Q: Which surface does this antibody Fv cover on its target, a CENP-V/GFA domain-containing protein from Gammaproteobacteria?

Target: MLKGQCLCGEVAYQYDGELTEVAICHCSQCRRAQGTPFVTNAPVNMDQLTFLSGEHLLKDYFATENKRRVFCSNCGSPIFSQRMDKLDTVRLRLGTFTTPISHTPDYHIYHSDRVEWFDCVAGIPTYAEGNPE

Starting Fv: VH: QVQLVQSGAEVKKPGSSVKVSCKASGYNFNSRSISWVRQAPGQGLEWIGGIEPGNGETNYNAKFQGRVTITVDKSTTTAYMELSSLRSEDTAVYFCARGRIVGFRSEMDVWGQGTTVTVSS VL: DIQMTQSPSSLSASVGDRVTITCKASQSINFKLAWYQQKPGKAPKFLIYAAKYRASGVPDRFSGSGSGTDFTLTISSLQPEDFATYFCQQSDELPLTFGQGTKLEIK

This is the structural model for those sequences.
Amino acid sequence: MLKGQCLCGEVAYQYDGELTEVAICHCSQCRRAQGTPFVTNAPVNMDQLTFLSGEHLLKDYFATENKRRVFCSNCGSPIFSQRMDKLDTVRLRLGTFTTPISHTPDYHIYHSDRVEWFDCVAGIPTYAEGNPE
Amino acid sequence: QVQLVQSGAEVKKPGSSVKVSCKASGYNFNSRSISWVRQAPGQGLEWIGGIEPGNGETNYNAKFQGRVTITVDKSTTTAYMELSSLRSEDTAVYFCARGRIVGFRSEMDVWGQGTTVTVSS
Amino acid sequence: DIQMTQSPSSLSASVGDRVTITCKASQSINFKLAWYQQKPGKAPKFLIYAAKYRASGVPDRFSGSGSGTDFTLTISSLQPEDFATYFCQQSDELPLTFGQGTKLEIK
Repeated sequence: MLKGQCLCGEVAYQYDGELTEVAICHCSQCRRAQGTPFVTNAPVNMDQLTFLSGEHLLKDYFATENKRRVFCSNCGSPIFSQRMDKLDTVRLRLGTFTTPISHTPDYHIYHSDRVEWFDCVAGIPTYAEGNPE
Repeated sequence: QVQLVQSGAEVKKPGSSVKVSCKASGYNFNSRSISWVRQAPGQGLEWIGGIEPGNGETNYNAKFQGRVTITVDKSTTTAYMELSSLRSEDTAVYFCARGRIVGFRSEMDVWGQGTTVTVSS
Repeated sequence: DIQMTQSPSSLSASVGDRVTITCKASQSINFKLAWYQQKPGKAPKFLIYAAKYRASGVPDRFSGSGSGTDFTLTISSLQPEDFATYFCQQSDELPLTFGQGTKLEIK
């Protein structure tokens, strides 16, 4: 049983199933939609996804007519996206999961669109908490 | 085989209440919202409100706030809409409909057959 | 509330005609526009979602287009079963709102 929520916690969900795969998407729309250099997401069957609270806060946006991107209207957290030609599946944003995720990413998509420094972050200084001043 | 089957026609007096039922079948009842929409004779469609069966959350059109209550019974996969303080202008066909996508901001892909409510003195 | 305005309010046409119905939103609704067909005494039938996608079982003579505030439903070659009232509906904001309807009648 996987669970997740938005930043403010008002939108909460559970997924009654197993993750089958996890993608890293580098496309420019995903980057702009989440304000991150890439996105992790996983396809799930919509019929196994239940919103425990906050469904009334869900709002969507179509950057193109082919995909909607769904977020919490109170805090802005992206929750999932859905292709309009694959209505039985949504792609959950892994950053919203509150249960531990043991499933590692399986592949990259739109890797040619990645930020140039994506492969260069190994070995940089690491702090367990905030950066010491 | 997704179906929404509504209760039969009602004749009511002004000031009374009506409760319309909507039995859902053929899908996971908790996975989609149920909305209620009415249509007065010769008129267009008007959204009354909706409910998320999985958590019981409701959202009502402000026009009906205070007079409408939407509920569900998960064990019978049935939604209900109760409208109180009825007036003659509440005479309409009342439809239940299933949201196509998650959340209340959705088009409605499956509709019940409609329930005629007549309010007359 | 987002106001949805359809044009025309009614339309007479013959079998085989190409017909176009428009829907205007009072503010941008992006692509969040659906179309329904309703015959007398029946529930609305889901036709088009996300401005352009046909619902399951809808013939390809029905097509939708538009974005933002201006949307169009086109029937490329009118059939006898297409005489009905058509409604647009926005799903961008609550309350959900519908256009006033366009009645398509046989000439």

A: It covers strands and short helices from M46 to D60, plus loops bearing F62, E65, M84 and L87. All structures and binding effects here are computed, not measured. H: and L: mark the binder's heavy and light chains, target residues have no prefix, and numbering is sequential along each chain. The parent is the best design so far.

Q: The first trial is L:Y49R. This framework tyrosine hydrogen-bonds to the M84 backbone and rests against M84 and L87. Would you keep the variant or drop it?

A: Drop it; predicted binding suffers. The complex cannot be modelled reliably, but a charged side chain plausibly suits these hydrophobic neighbours less than a ring does.

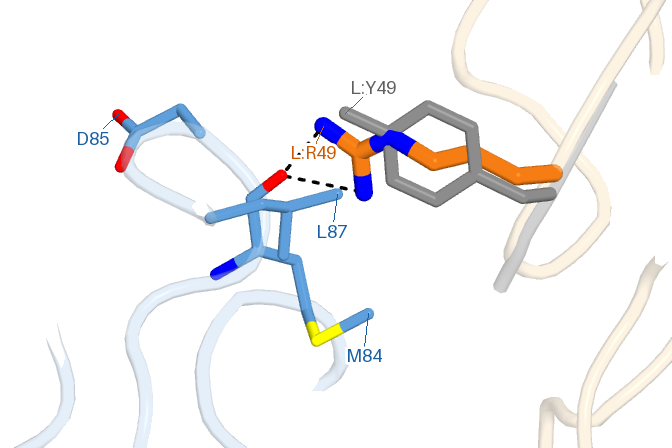
L:Y49R near M84 and L87, with the old side chain gray, the new one orange and target residues blue. The close-ups each come from a single predicted structure, whose polar contacts are dashed; the discussion ignores those that don't recur across predictions.

Q: In CDR-L1, L:N30 touches F62 and hydrogen-bonds to its backbone. Does L:N30R make the binder stickier?

A: No, it is predicted to be less sticky, so the parent stays. No dependable binding arrangement emerges, leaving the cause unclear.

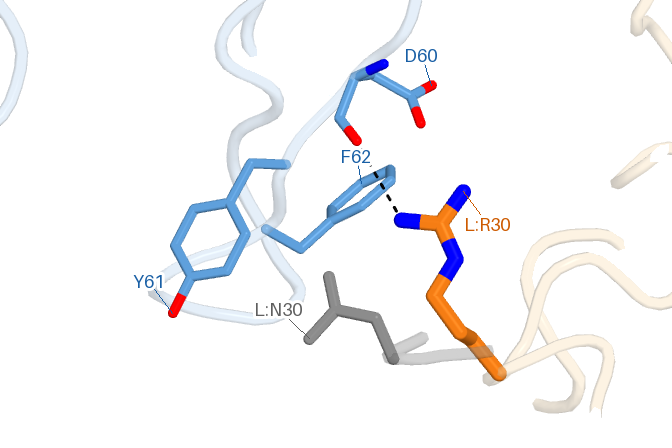
L:N30R near D60, Y61 and F62.

Q: In CDR-H2, H:N55 hydrogen-bonds to the backbones of F51 and L52 and leans on L52. What's the verdict on H:N55S?

A: Favorable: stronger predicted binding, making this the parent. Serine still touches L52 but trades the backbone bonds for a hydrogen bond to E55. A short hydroxyl may fit better beside that carboxylate.

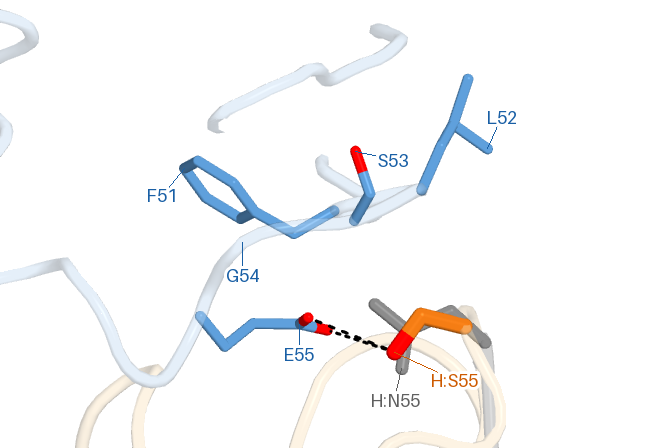
H:N55S near F51, L52 and E55.

Q: H:E52 lies against E55, acid beside acid. Relative to the parent, is H:E52Y a tighter or looser binder?

A: Tighter in the predictions, and the change carries forward. Tyrosine contacts F51 and E55 and hydrogen-bonds to the F51 backbone, while H:R100 gains a salt bridge to D88. Relieved repulsion and better packing probably both contribute.

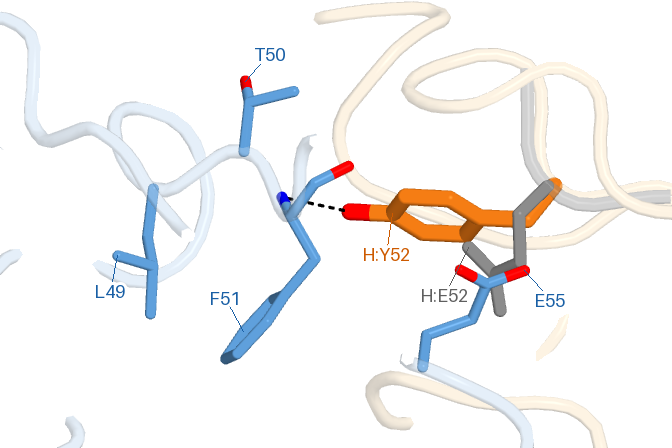
H:E52Y near F51 and E55.

Q: H:E57 also sits near E55, hydrogen-bonding to H56 and the G54 backbone. Would H:E57Y bind any differently?

A: Yes, it is expected to bind more strongly and becomes the parent. Tyrosine loses both bonds and settles against H56. Ring packing and one less acid near E55 seem to outweigh that loss.

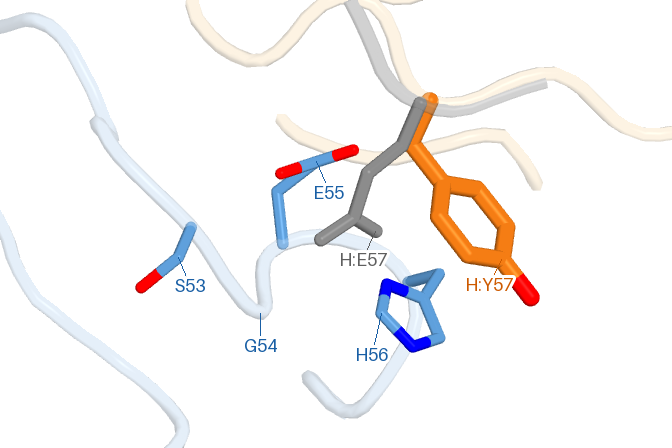
H:E57Y near G54, E55 and H56.

Q: H:Y52T replaces the tyrosine that contacts F51 and E55 and bonds to the F51 backbone. Keep it or drop it?

A: Drop it; computed binding suffers greatly. Threonine touches only E55, and H:N28 and H:S31 lose their hold on D47. It is probably too short to reach F51, suggesting that a neutral side chain alone is insufficient here.

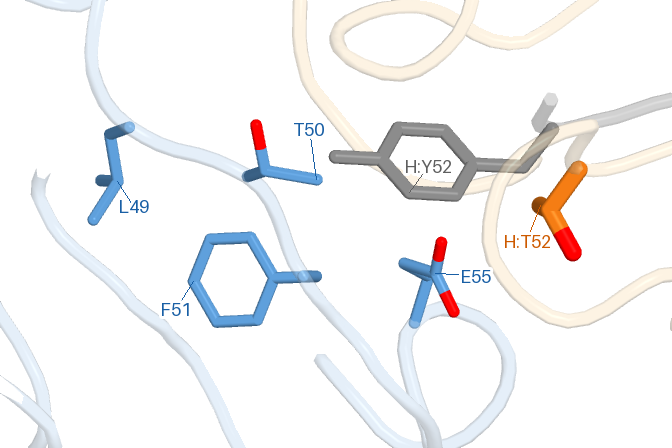
H:Y52T near F51 and E55.

Q: H:Y57 rests against H56. Does H:Y57Q make the binder stickier?

A: No, less sticky as modelled, so tyrosine stays. Glutamine also touches H56, and some contacts appear elsewhere, so the contacts don't explain the decline. Perhaps a rigid ring covers histidine better than a flexible amide.

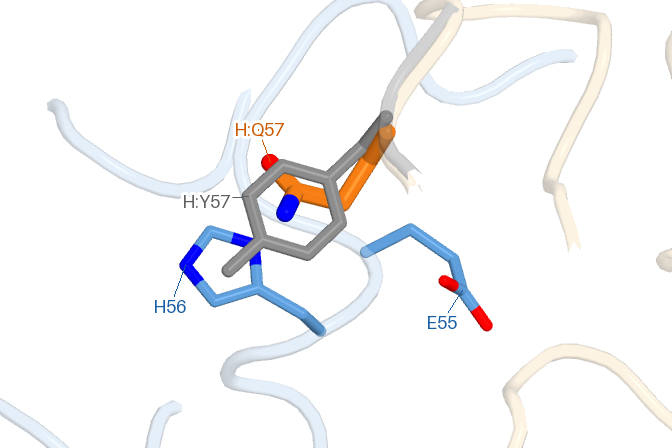
H:Y57Q near E55 and H56.

Q: L:K32 forms a salt bridge with D60 and touches F62. What's the verdict on L:K32Y?

A: Indifferent: no real shift in predicted binding, and the parent stands. Tyrosine lies against D60 and F62, so its packing may roughly repay the lost salt bridge.

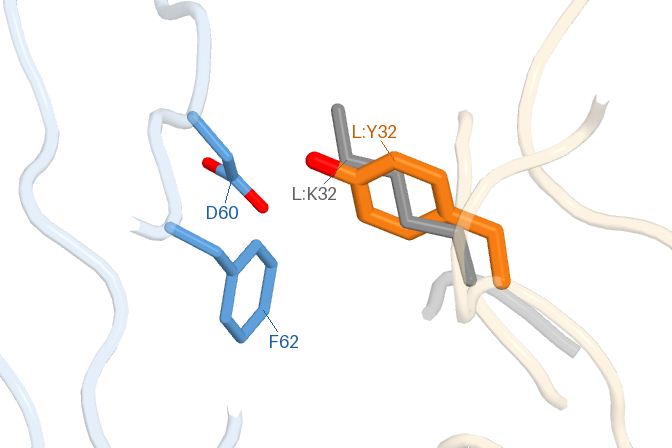
L:K32Y near D60 and F62.

Q: The next trial pairs H:Y52R with H:G103N. The tyrosine engages F51 and E55, while the CDR-H3 glycine only grazes E55. Tighter or looser than the parent?

A: Far looser by prediction, so neither change is kept. There is no trustworthy model of this complex. Losing the hold on F51 is a plausible cause, but this trial cannot separate the two changes.

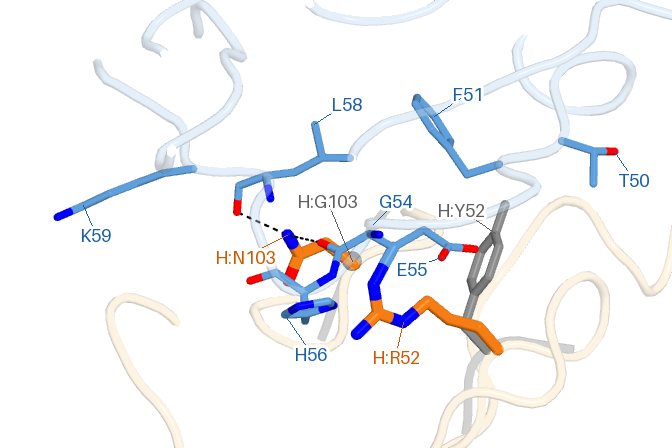
H:Y52R and H:G103N near F51, E55 and H56.

Q: L:N30 now just brushes F62, while L:K32 pairs with D60 and touches F62. Would L:N30R and L:K32Y together bind any differently?

A: Yes, more strongly in the predictions, and both enter the parent. Arginine forms a salt bridge with D60, bonds to its backbone and touches F62. Tyrosine hydrogen-bonds to D60 and contacts both residues.

Alone, L:K32Y is neutral and L:N30R is unfavorable, although on an earlier parent. Arginine may compete with a neighbouring lysine for D60, yet take over the salt bridge once tyrosine replaces that lysine.

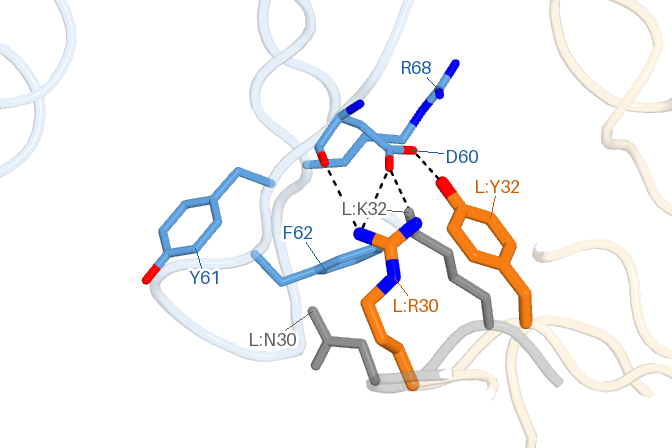
L:N30R and L:K32Y near D60, F62 and R68.

Q: H:E107G alters a CDR-H3 residue with no lasting target contact. Would you keep it?

A: Either way; predicted binding doesn't shift, so the parent stays. Glycine makes no consistent contact either, which probably explains the tolerance.

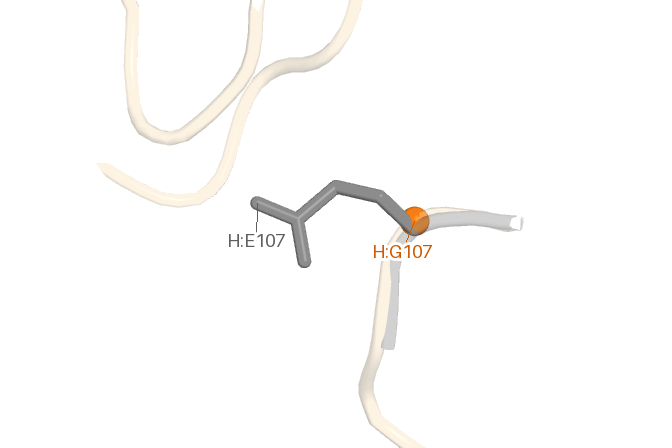
H:E107G, with no target residue close enough to draw.

Q: In CDR-L2, L:A50 scarcely reaches M84. Does L:A50F make the binder stickier?

A: No, it is modelled as about equally sticky, and alanine remains. Phenylalanine does reach M84 and L87, a reasonable hydrophobic match, and the contacts don't reveal why this brings no gain.

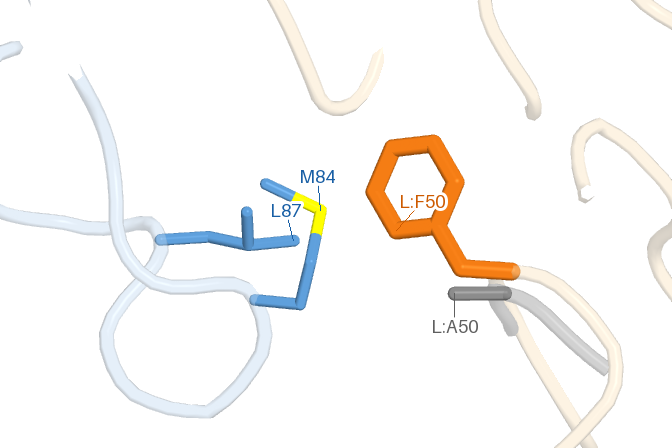
L:A50F near M84 and L87.

Q: In CDR-H3, H:R100 lies against L87 and forms a salt bridge with D88. What's the verdict on H:R100M?

A: Indifferent: computed binding is much the same, so arginine stays. Methionine retains the L87 contact without the salt bridge, suggesting that the charge pair adds little overall.

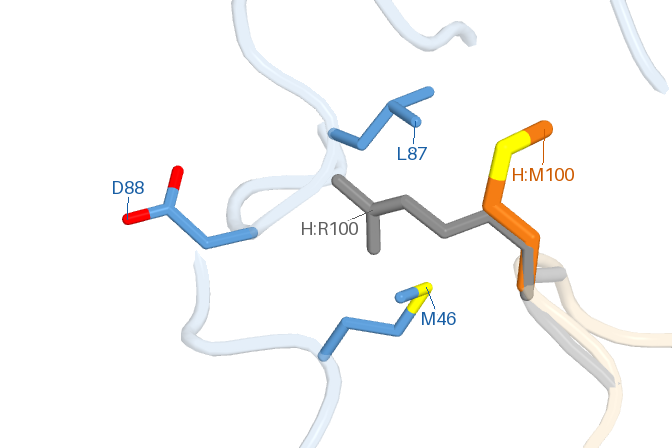
H:R100M near M46, L87 and D88.

Q: H:Y52R alone removes the tyrosine's packing against F51 and E55 and its bond to the F51 backbone. Tighter or looser?

A: Far looser in the predictions, so it is dropped. Arginine gains a salt bridge with E55 but leaves F51 untouched. As with threonine, losing F51 is the likely cost, and a complementary charge apparently cannot repay it.

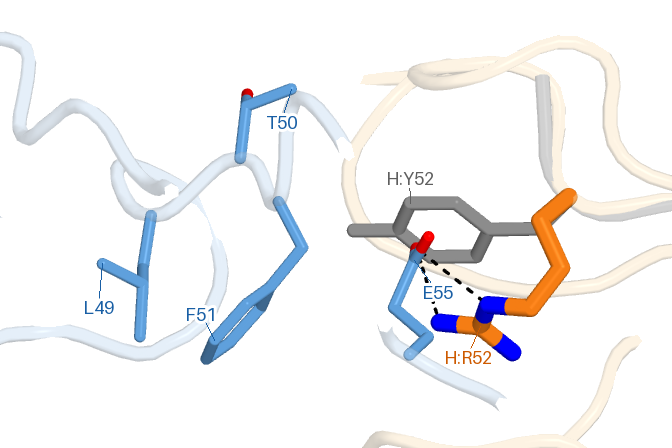
H:Y52R near F51 and E55.

Q: Which design is best overall?

A: The one carrying H:E52Y, H:N55S, H:E57Y, L:N30R and L:K32Y. Its predicted binding is far better than the starting design's, and its interface is modelled with confidence.

Final Fv: VH: QVQLVQSGAEVKKPGSSVKVSCKASGYNFNSRSISWVRQAPGQGLEWIGGIYPGSGYTNYNAKFQGRVTITVDKSTTTAYMELSSLRSEDTAVYFCARGRIVGFRSEMDVWGQGTTVTVSS VL: DIQMTQSPSSLSASVGDRVTITCKASQSIRFYLAWYQQKPGKAPKFLIYAAKYRASGVPDRFSGSGSGTDFTLTISSLQPEDFATYFCQQSDELPLTFGQGTKLEIK

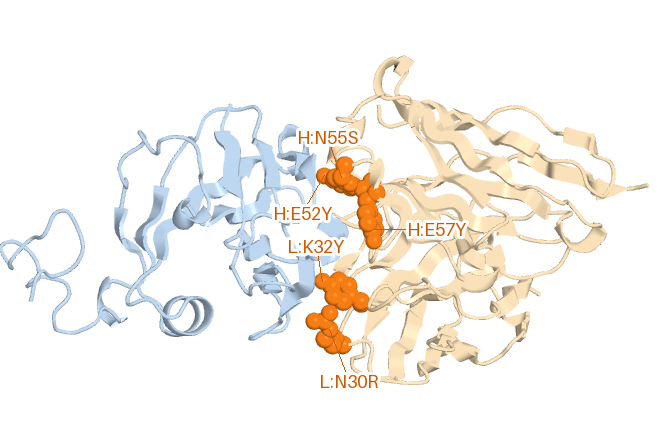
The final complex, with the target pale blue, the binder pale orange and side chains that differ from the start as orange spheres.

Q: What does this target want from a binder?

A: Around F51, E55 and H56, the predictions favor tyrosines at H:52 and H:57 and a small hydroxyl at H:55. H:Y52 is the most sensitive residue tested. At D60 and F62, they favor L:R30 and L:Y32 together, combining a salt bridge with aromatic packing. Against M84 and L87, they favor retaining L:Y49.

They disfavor acids at H:52 and H:57, threonine or arginine at H:52, glutamine at H:57, arginine at L:49 and, apparently, L:R30 alongside L:K32. Extra bulk at L:50 and the charges at H:100 and H:107 matter little to predicted binding, so an added contact or salt bridge does not by itself make a better design.